Nanobody variants against a Kytococcus PKD domain-containing protein

The starting design is a 126-residue nanobody that meets its target, a PKD domain-containing protein from Kytococcus, with all three CDR loops and part of its framework. All structures and binding outcomes here come from computation, not from measurement.

Target: MCTEAEIKCDTAPGDGPWMVIARRELLTEDDSVQSTWEEIGSTCFPEAIPGRSGQVADARIAKAFTVTKFALPVPATDPPRADPLVNKPVYFTTDFAEAGYESGEIRTIPPGQMLGRDLKIVPELKNITYDYGDGTTHGPTTNTGAPYPDGTITHTYETTDPVQPRITATYTGRYSLDGGPWRPLGIDVEVTGNPITLTPTEYTTELVQPPT

Starting nanobody: QVQLQESGGGLVQPGSSLRLSCAASGFTFSDYFMHWVRQAPGKGPEWVSIISSNNNARNYATSVKGRFSISRDNPSKTLYLQMNSLRPEDSAVYYCARDPYPDGEFGWDGDDIDYRGQGTQVTVSS

In silico complex, binder last:
């Protein structure tokens, strides 16, 4: 029994799926009798349909990568205080959250999620961008920073307004389909981590008598 | 009772910017990945962009990358598309659309979108 798959584009406005995937069975050896078309799903990526290989696999792989729960970048500062001094450098580093897929960590997509194909993907960190929370940024860069004195990712806050610095990572990666050779994904995904809150502060010095 | 309502379209000159909005109701907006798709007259639908439920991950079609920016505001249940450097080939009806799998789970029944709005027209003409 042979199965044909056909994409039907559902363009009706409202609550329906965007595109419909349908199939039918050929019920005789000469294909003279066939079942009615049965809807089996829908997609914005019509190249995902079995038997339309090549570009189909690439588009589906791109979605699988895009929906991956990547490890979020998290800023860390030196000094490690929520109240850095105004007009003094703050040294930034990039940490990554424990949850999520890190650079180099293989994600396996079960065949039920890939039309019977066995997909593995591996994220690769491409670059990062520091947003200092005051309208200034640094990046894209591969520099994940370091604390004083060796770090070069520094920022000086000039006002006491609270700021919410955050980091955006750009992930790319590679994939292996059906146990085949690893190939580059050819797409990037931007991932923005949660901010931290800093409240820069001014110190006032006073001369005080030492306790006696 | 899922509802998606796009707005912000219009007639603009090439090189202009527009910001589209999509008001969502009838579901827990913050649980779902969201898409923008577009359809020009006489053409098939074209995927434009995707954003994760927590606004942490975004991707774009090659034709719009670097010019378009997707964002969302979960407290106000609103999805946005900032469109810069508009070109005549960007002329289309733009739809916001919901990904059927909450929290970015990837399921196979083949569905990438389960609901979309009525669309907003963008026309770029010199």
């Amino acid at each position: 029994m042979c199965t044909e798959a056909e994409i039907k584009c559902d363009t009706a406005p409202g609550d329906g799926p965007w595109m419909v995937i349908a199939r039918r069975e050929l019920l005789t050896e000469d294909d003279s009798v066939q079942s009615t078309w049965e809807e089996i799903g829908s997609t914005c990526f019509p190249e995902a349909i079995p038997g339309r290989s090549g570009q189909v696999a690439d588009a589906r792989i791109a979605k699988a990568f895009t929906v991956t729960k990547f490890a979020l970048p998290v800023p860390a500062t030196d000094p490690p205080r929520a109240d850095p001094l105004v007009n003094k450098p703050v040294y930034f580093t990039t940490d990554f959250a424990e949850a999520g897929y890190e650079s180099g960590e293989i994600r396996t997509i079960p065949p039920g999620q890939m039309l019977g194909r066995d997909l593995k993907i591996v994220p690769e960190l491409k670059n990062i961008t520091y947003d200092y929370g005051d309208g200034t940024t640094h990046g894209p860069t591969t520099n994940t920073g370091a604390p004083y004195p060796d770090g070069t990712i520094t920022h000086t806050y000039e006002t006491t307004d609270p700021v919410q610095p955050r980091i955006t990572a750009t992930y790319t990666g590679r994939y292996s389909l059906d146990g085949g050779p690893w190939r580059p994904l050819g797409i990037d995904v931007e991932v923005t981590g949660n901010p931290i809150t800093l409240t820069p502060t001014e110190y006032t010095t006073e001369l005080v008598q030492p306790p006696t | 009772q899922v509802q998606l309502q796009e707005s912000g379209g219009g007639l603009v000159q090439p090189g202009s910017s527009l910001r589209l909005s999509c008001a969502a109701s009838g579901f827990t907006f913050s649980d779902y990945f969201m898409h923008w798709v577009r359809q020009a007259p006489g053409k098939g639908p074209e995927w434009v962009s995707i954003i994760s439920s927590n606004n942490n991950a975004r991707n774009y079609a090659t034709s719009v990358k670097g010019r378009f920016s997707i964002s969302r505001d979960n407290p106000s249940k609103t999805l946005y598309l900032q469109m810069n450097s508009l070109r005549p080939e960007d002329s289309a009806v733009y739809y916001c659309a919901r990904d059927p799998y909450p929290d970015g789970e990837f399921g196979w029944d083949g569905d990438d979108i389960d609901y979309r709005g009525q669309g907003t027209q963008v026309t770029v003409s010199s």

Residues are numbered sequentially along each chain, not by an antibody scheme. In CDR3, Phe106 and Trp108 lie against the target helix carrying Arg60 and Lys63, while Asp99 and Asp112 form salt bridges to it. In CDR2, Asn56 and Arg58 make backbone hydrogen bonds with a target strand at Thr192 and Glu190. Several framework residues gather around target Trp18. This design is the first running best.

1. What happens with Ala57Leu + Asp99Ile? Prediction: the pair is disfavored by the calculation. Ala57 in CDR2 grazes target Thr66 and the strand from Val189 to Val191, and Asp99 pairs with target Lys63. The variant cannot be placed reliably, so crowding at 57 and loss of charge at 99 are only possible causes.

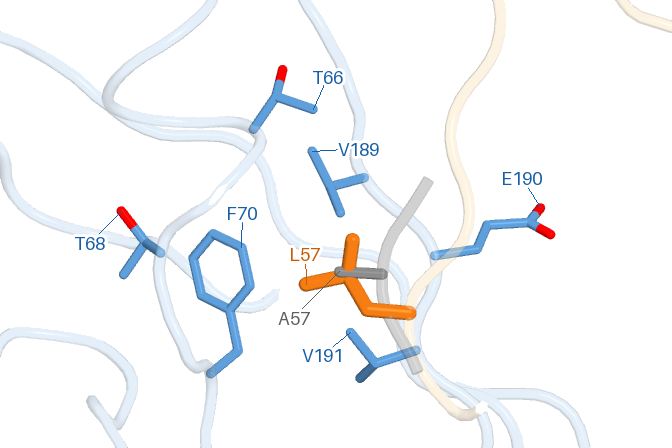
Ala57Leu, with the old side chain in gray, the new in orange, and target Thr66, Thr68, Phe70 and Val189 to Val191 in blue. Throughout, dashed lines are the polar contacts of just the one model drawn; some don't hold up in repeat predictions, and the text doesn't count them.

2. How does Asn56His fare in CDR2? Prediction: the calculation favors it, and it becomes the running best. Like asparagine, histidine rests on target Leu72 and pairs backbone to backbone with target Thr192. As the pose shifts, it adds a hydrogen bond to the Thr192 backbone, which may fasten CDR2 more securely to the strand.

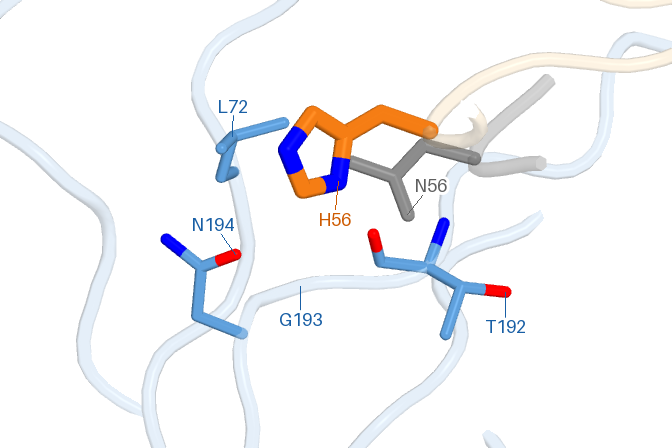
Asn56His beside target Leu72, Thr192, Gly193 and Asn194.

3. What follows from Gly104Arg + Ile113Phe, both in CDR3? Prediction: this variant is strongly disfavored. In the running best, Gly104 only brushes target Val67, and Ile113 target Trp18. No dependable pose emerges afterward. Added bulk or lost glycine flexibility could disturb the loop, but neither replacement is tested alone.

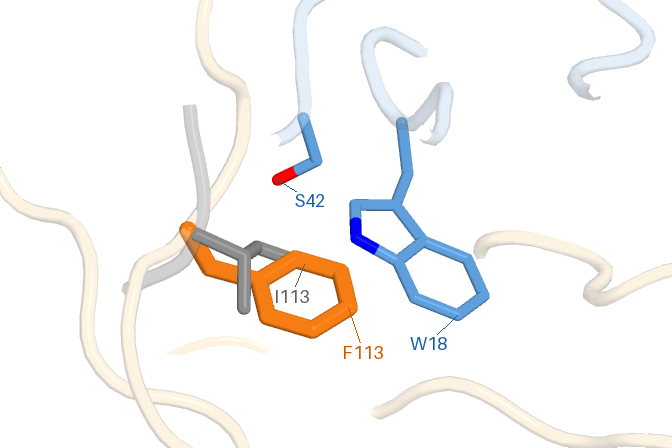
Ile113Phe near target Trp18 and Ser42, with the variant laid onto the earlier pose.

4. And Asp99Asn + Asp109Glu, in the same loop? Prediction: the calculation disfavors them. Neutral Asn99 keeps only a faint contact with target Lys63 in place of the salt bridge. Asp109 has no steady partner, and Glu109 just reaches target Ser42 and Arg60. The pose shifts, and binder Lys65 loses its salt bridge to target Asp188. Lost charge pairing is a plausible cause.

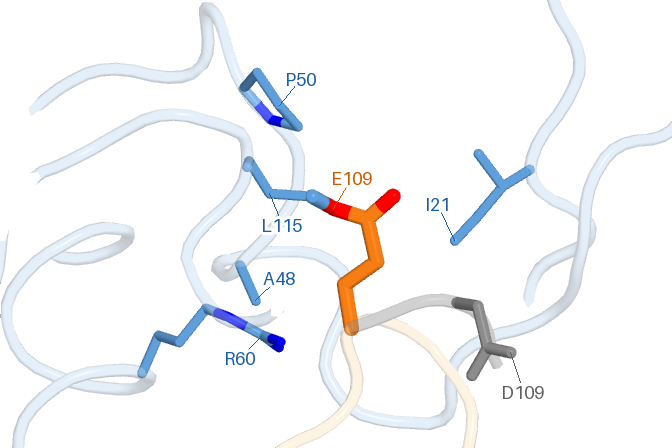
Asp109Glu near target Ile21, Ala48, Pro50, Arg60 and Leu115, with the old binder laid onto the new pose.

5. What does Ile50His do in CDR2? Prediction: it is heavily disfavored. Ile50 sits against Thr66 on the target helix, whereas the variant finds no trustworthy placement. A flat, polar ring probably fits this spot less well than a branched aliphatic side chain.

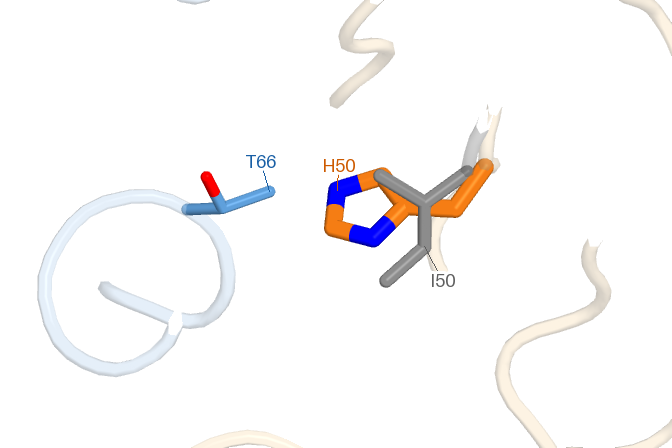
Ile50His beside target Thr66, with the variant laid onto the earlier pose.

6. Where does His35Met in CDR1 leave the design? Prediction: the calculation is essentially indifferent, and the running best stays. Neither side chain holds a steady target contact. The pose moves and binder Asp112 loses its salt bridge to target Lys63, suggesting that this particular pairing is dispensable.

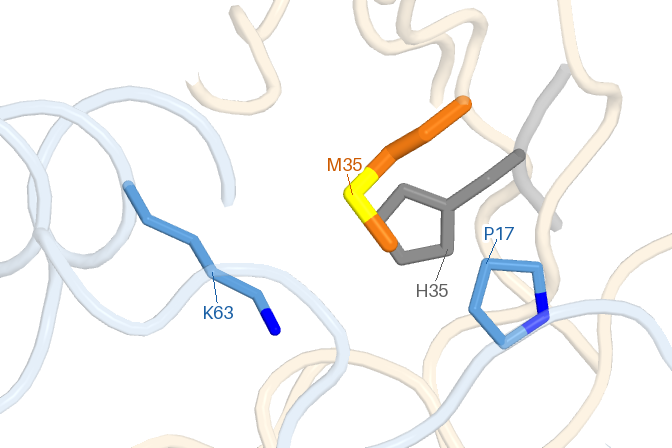
His35Met with target Pro17 and Lys63.

7. What about Arg58Asn + Trp108Asn? Prediction: they are disfavored by a wide margin. Asn58 keeps the backbone bond to target Glu190 but loses arginine's packing there and its hydrogen bond to target Thr192. Position 108 trades packing against target Leu115 for contact with target Gln113 and hydrogen bonds to Arg60 and Gly112. In the shifted pose, binder Lys65 and Phe106 lose contacts too. The new polar bonds apparently cannot compensate, though the cost cannot be assigned to either replacement.

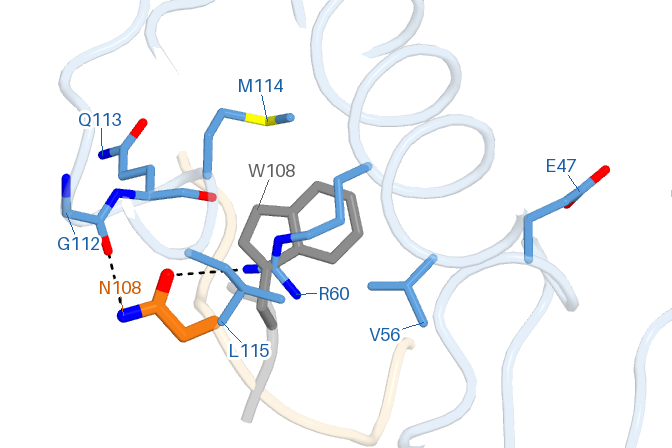
Trp108Asn among target Arg60, Gly112, Gln113, Met114 and Leu115.

8. How does Phe33His in CDR1 compare? Prediction: it is favored by the calculation and joins His56 in the running best. Both rings lie against Val67 on the target helix. The pose shifts, but the contacts do not explain the gain.

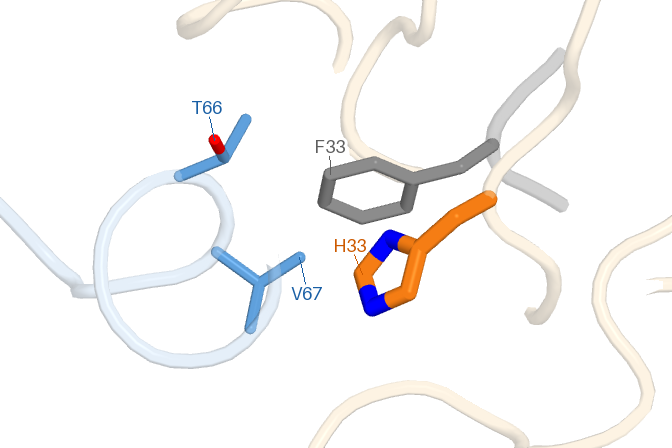
Phe33His beside target Thr66 and Val67.

9. What does Asp99Asn do by itself? Prediction: the calculation strongly disfavors it. The salt bridge to target Lys63 fades to a glancing contact, although binder His56 gains packing against target Gly193. Asparagine has nearly the shape of aspartate without its charge, so the negative charge is very likely what counts.

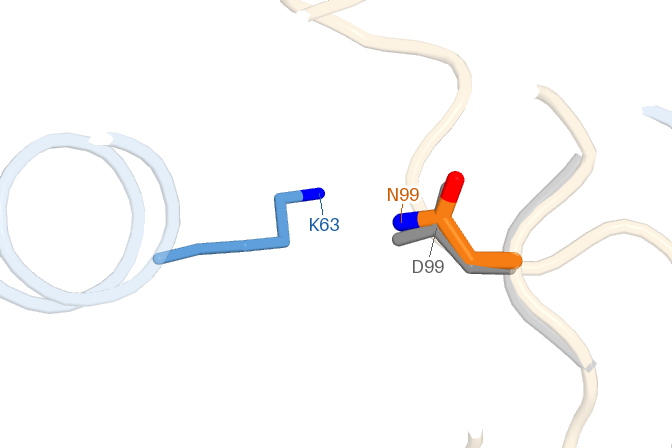
Asp99Asn and target Lys63, with the old binder laid onto the new pose.

10. What comes of Tyr101Thr in CDR3? Prediction: it is about level with the running best and is not kept. Tyrosine skims target Lys63, while threonine hydrogen-bonds to it, and the shifted pose brings binder Trp108 against target Val56. Extra contacts need not improve predicted binding.

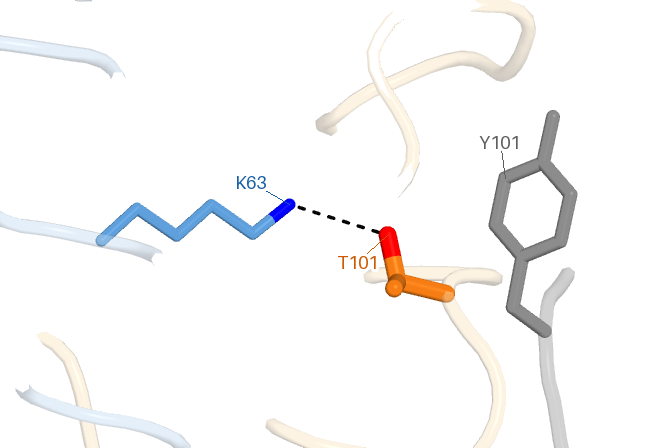
Tyr101Thr beside target Lys63.

11. How is His33Leu + Trp108Gln received? Prediction: it is sharply disfavored. Leu33 still meets target Val67, but as the pose shifts, position 108 leaves target Met114 for Gly112. Losing a large ring from a hydrophobic patch is a reasonable explanation, although Leu33 may share the cost.

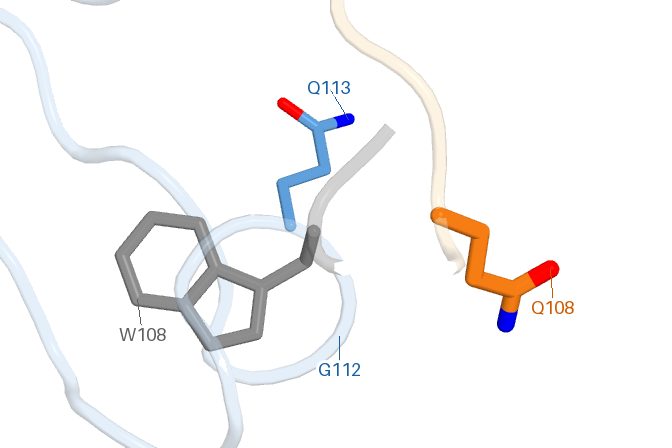
Trp108Gln near target Gly112 and Gln113, with the old binder laid onto the new pose.

12. What is the effect of Ala57Arg? Prediction: the replacement is disfavored. Alanine lightly touches target Thr66 and Val189 to Val191. Arginine instead lies along target Thr68 and Lys69 and hydrogen-bonds to the Thr68 backbone. The pose shifts, and binder Asp111 loses a hydrogen bond to target Ser42. Its bulk, or its positive charge beside a lysine, may outweigh the new contacts.

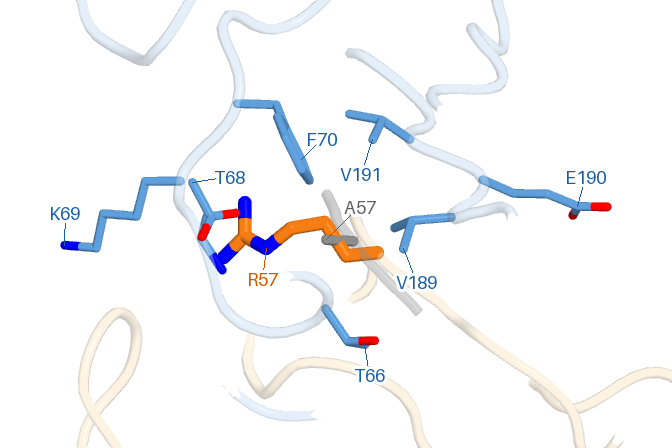
Ala57Arg among target Thr66, Thr68 to Phe70 and Val189 to Val191.

13. And Ala57His at the same position? Prediction: the calculation disfavors it strongly. Histidine also bonds to the target Thr68 backbone, and it presses against target Phe70, Val189 and Val191, where alanine makes light contact at most. Every variant with a larger residue here falls behind, which suggests limited room between the target's helix and strand.

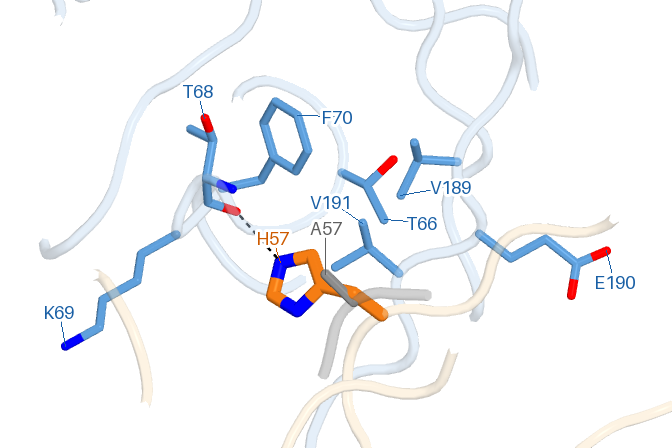
Ala57His among target Thr66, Thr68 to Phe70 and Val189 to Val191.

14. How does Trp108Glu fare on its own? Prediction: it is disfavored by the calculation. Tryptophan rests on target Met114, whereas glutamate finds no lasting partner. This variant isolates position 108 and supports the inference that a large hydrophobic side chain suits it.

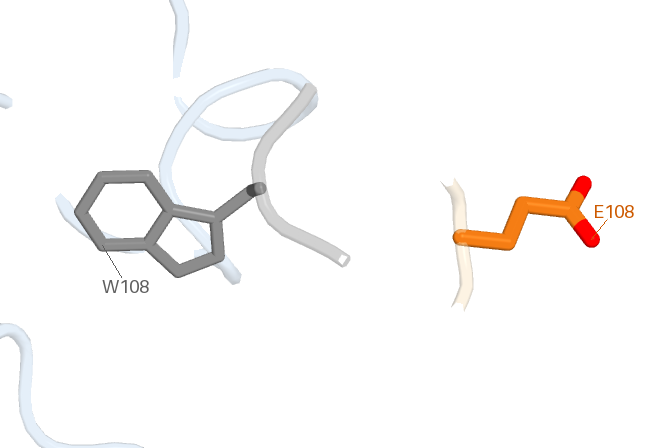
Trp108Glu, with the old binder laid onto the new pose and no target residue near enough to draw.

15. What results from Asn54Asp + Pro100Arg? Prediction: the pair is favored and becomes the running best. Neither original residue contacts the target steadily. In the shifted pose, Asp54 in CDR2 forms a salt bridge with Lys69 in a target loop, while Arg100 in CDR3 still has no steady target partner. The new charge pair is the visible explanation, but removing proline could also reshape CDR3, so the credit belongs to both together.

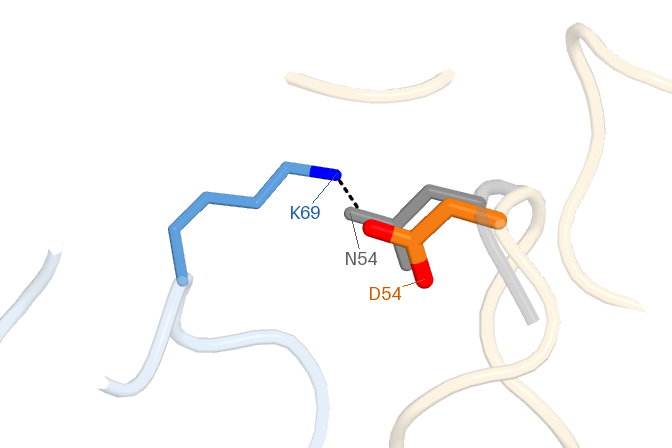
Asn54Asp beside target Lys69.

The overall best design carries Phe33His + Asn54Asp + Asn56His + Pro100Arg. The calculation favors it greatly over the start and models its interface with confidence.

Final nanobody: QVQLQESGGGLVQPGSSLRLSCAASGFTFSDYHMHWVRQAPGKGPEWVSIISSDNHARNYATSVKGRFSISRDNPSKTLYLQMNSLRPEDSAVYYCARDRYPDGEFGWDGDDIDYRGQGTQVTVSS

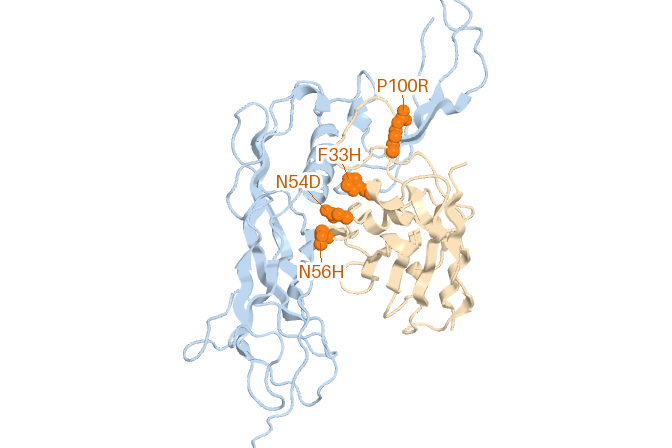
The final complex, with the target in pale blue, the binder in pale orange and side chains that differ from the start as orange spheres.

What, then, does this target want from a binder? The predictions favor acidic side chains facing its lysines: Asp99 for target Lys63, the best-supported case, and Asp54 and Asp103 for target Lys69. Along the target helix, they favor aliphatic Ile50 against Thr66 and histidine over phenylalanine at binder position 33 against Val67. Binder Phe106, never varied, also covers this helix, while the large ring of Trp108 lies on target Arg60 and Gln113 to Leu115. At the target strand, the favored design has His56 and Arg58 hydrogen-bonding through both backbone and side chain.

The predictions argue against enlarging binder Ala57, neutralizing Asp99, putting histidine at 50, exchanging Trp108 for a smaller polar residue, or enlarging Gly104 and Ile113 together. They are largely indifferent to the replacements tried at binder positions 35 and 101.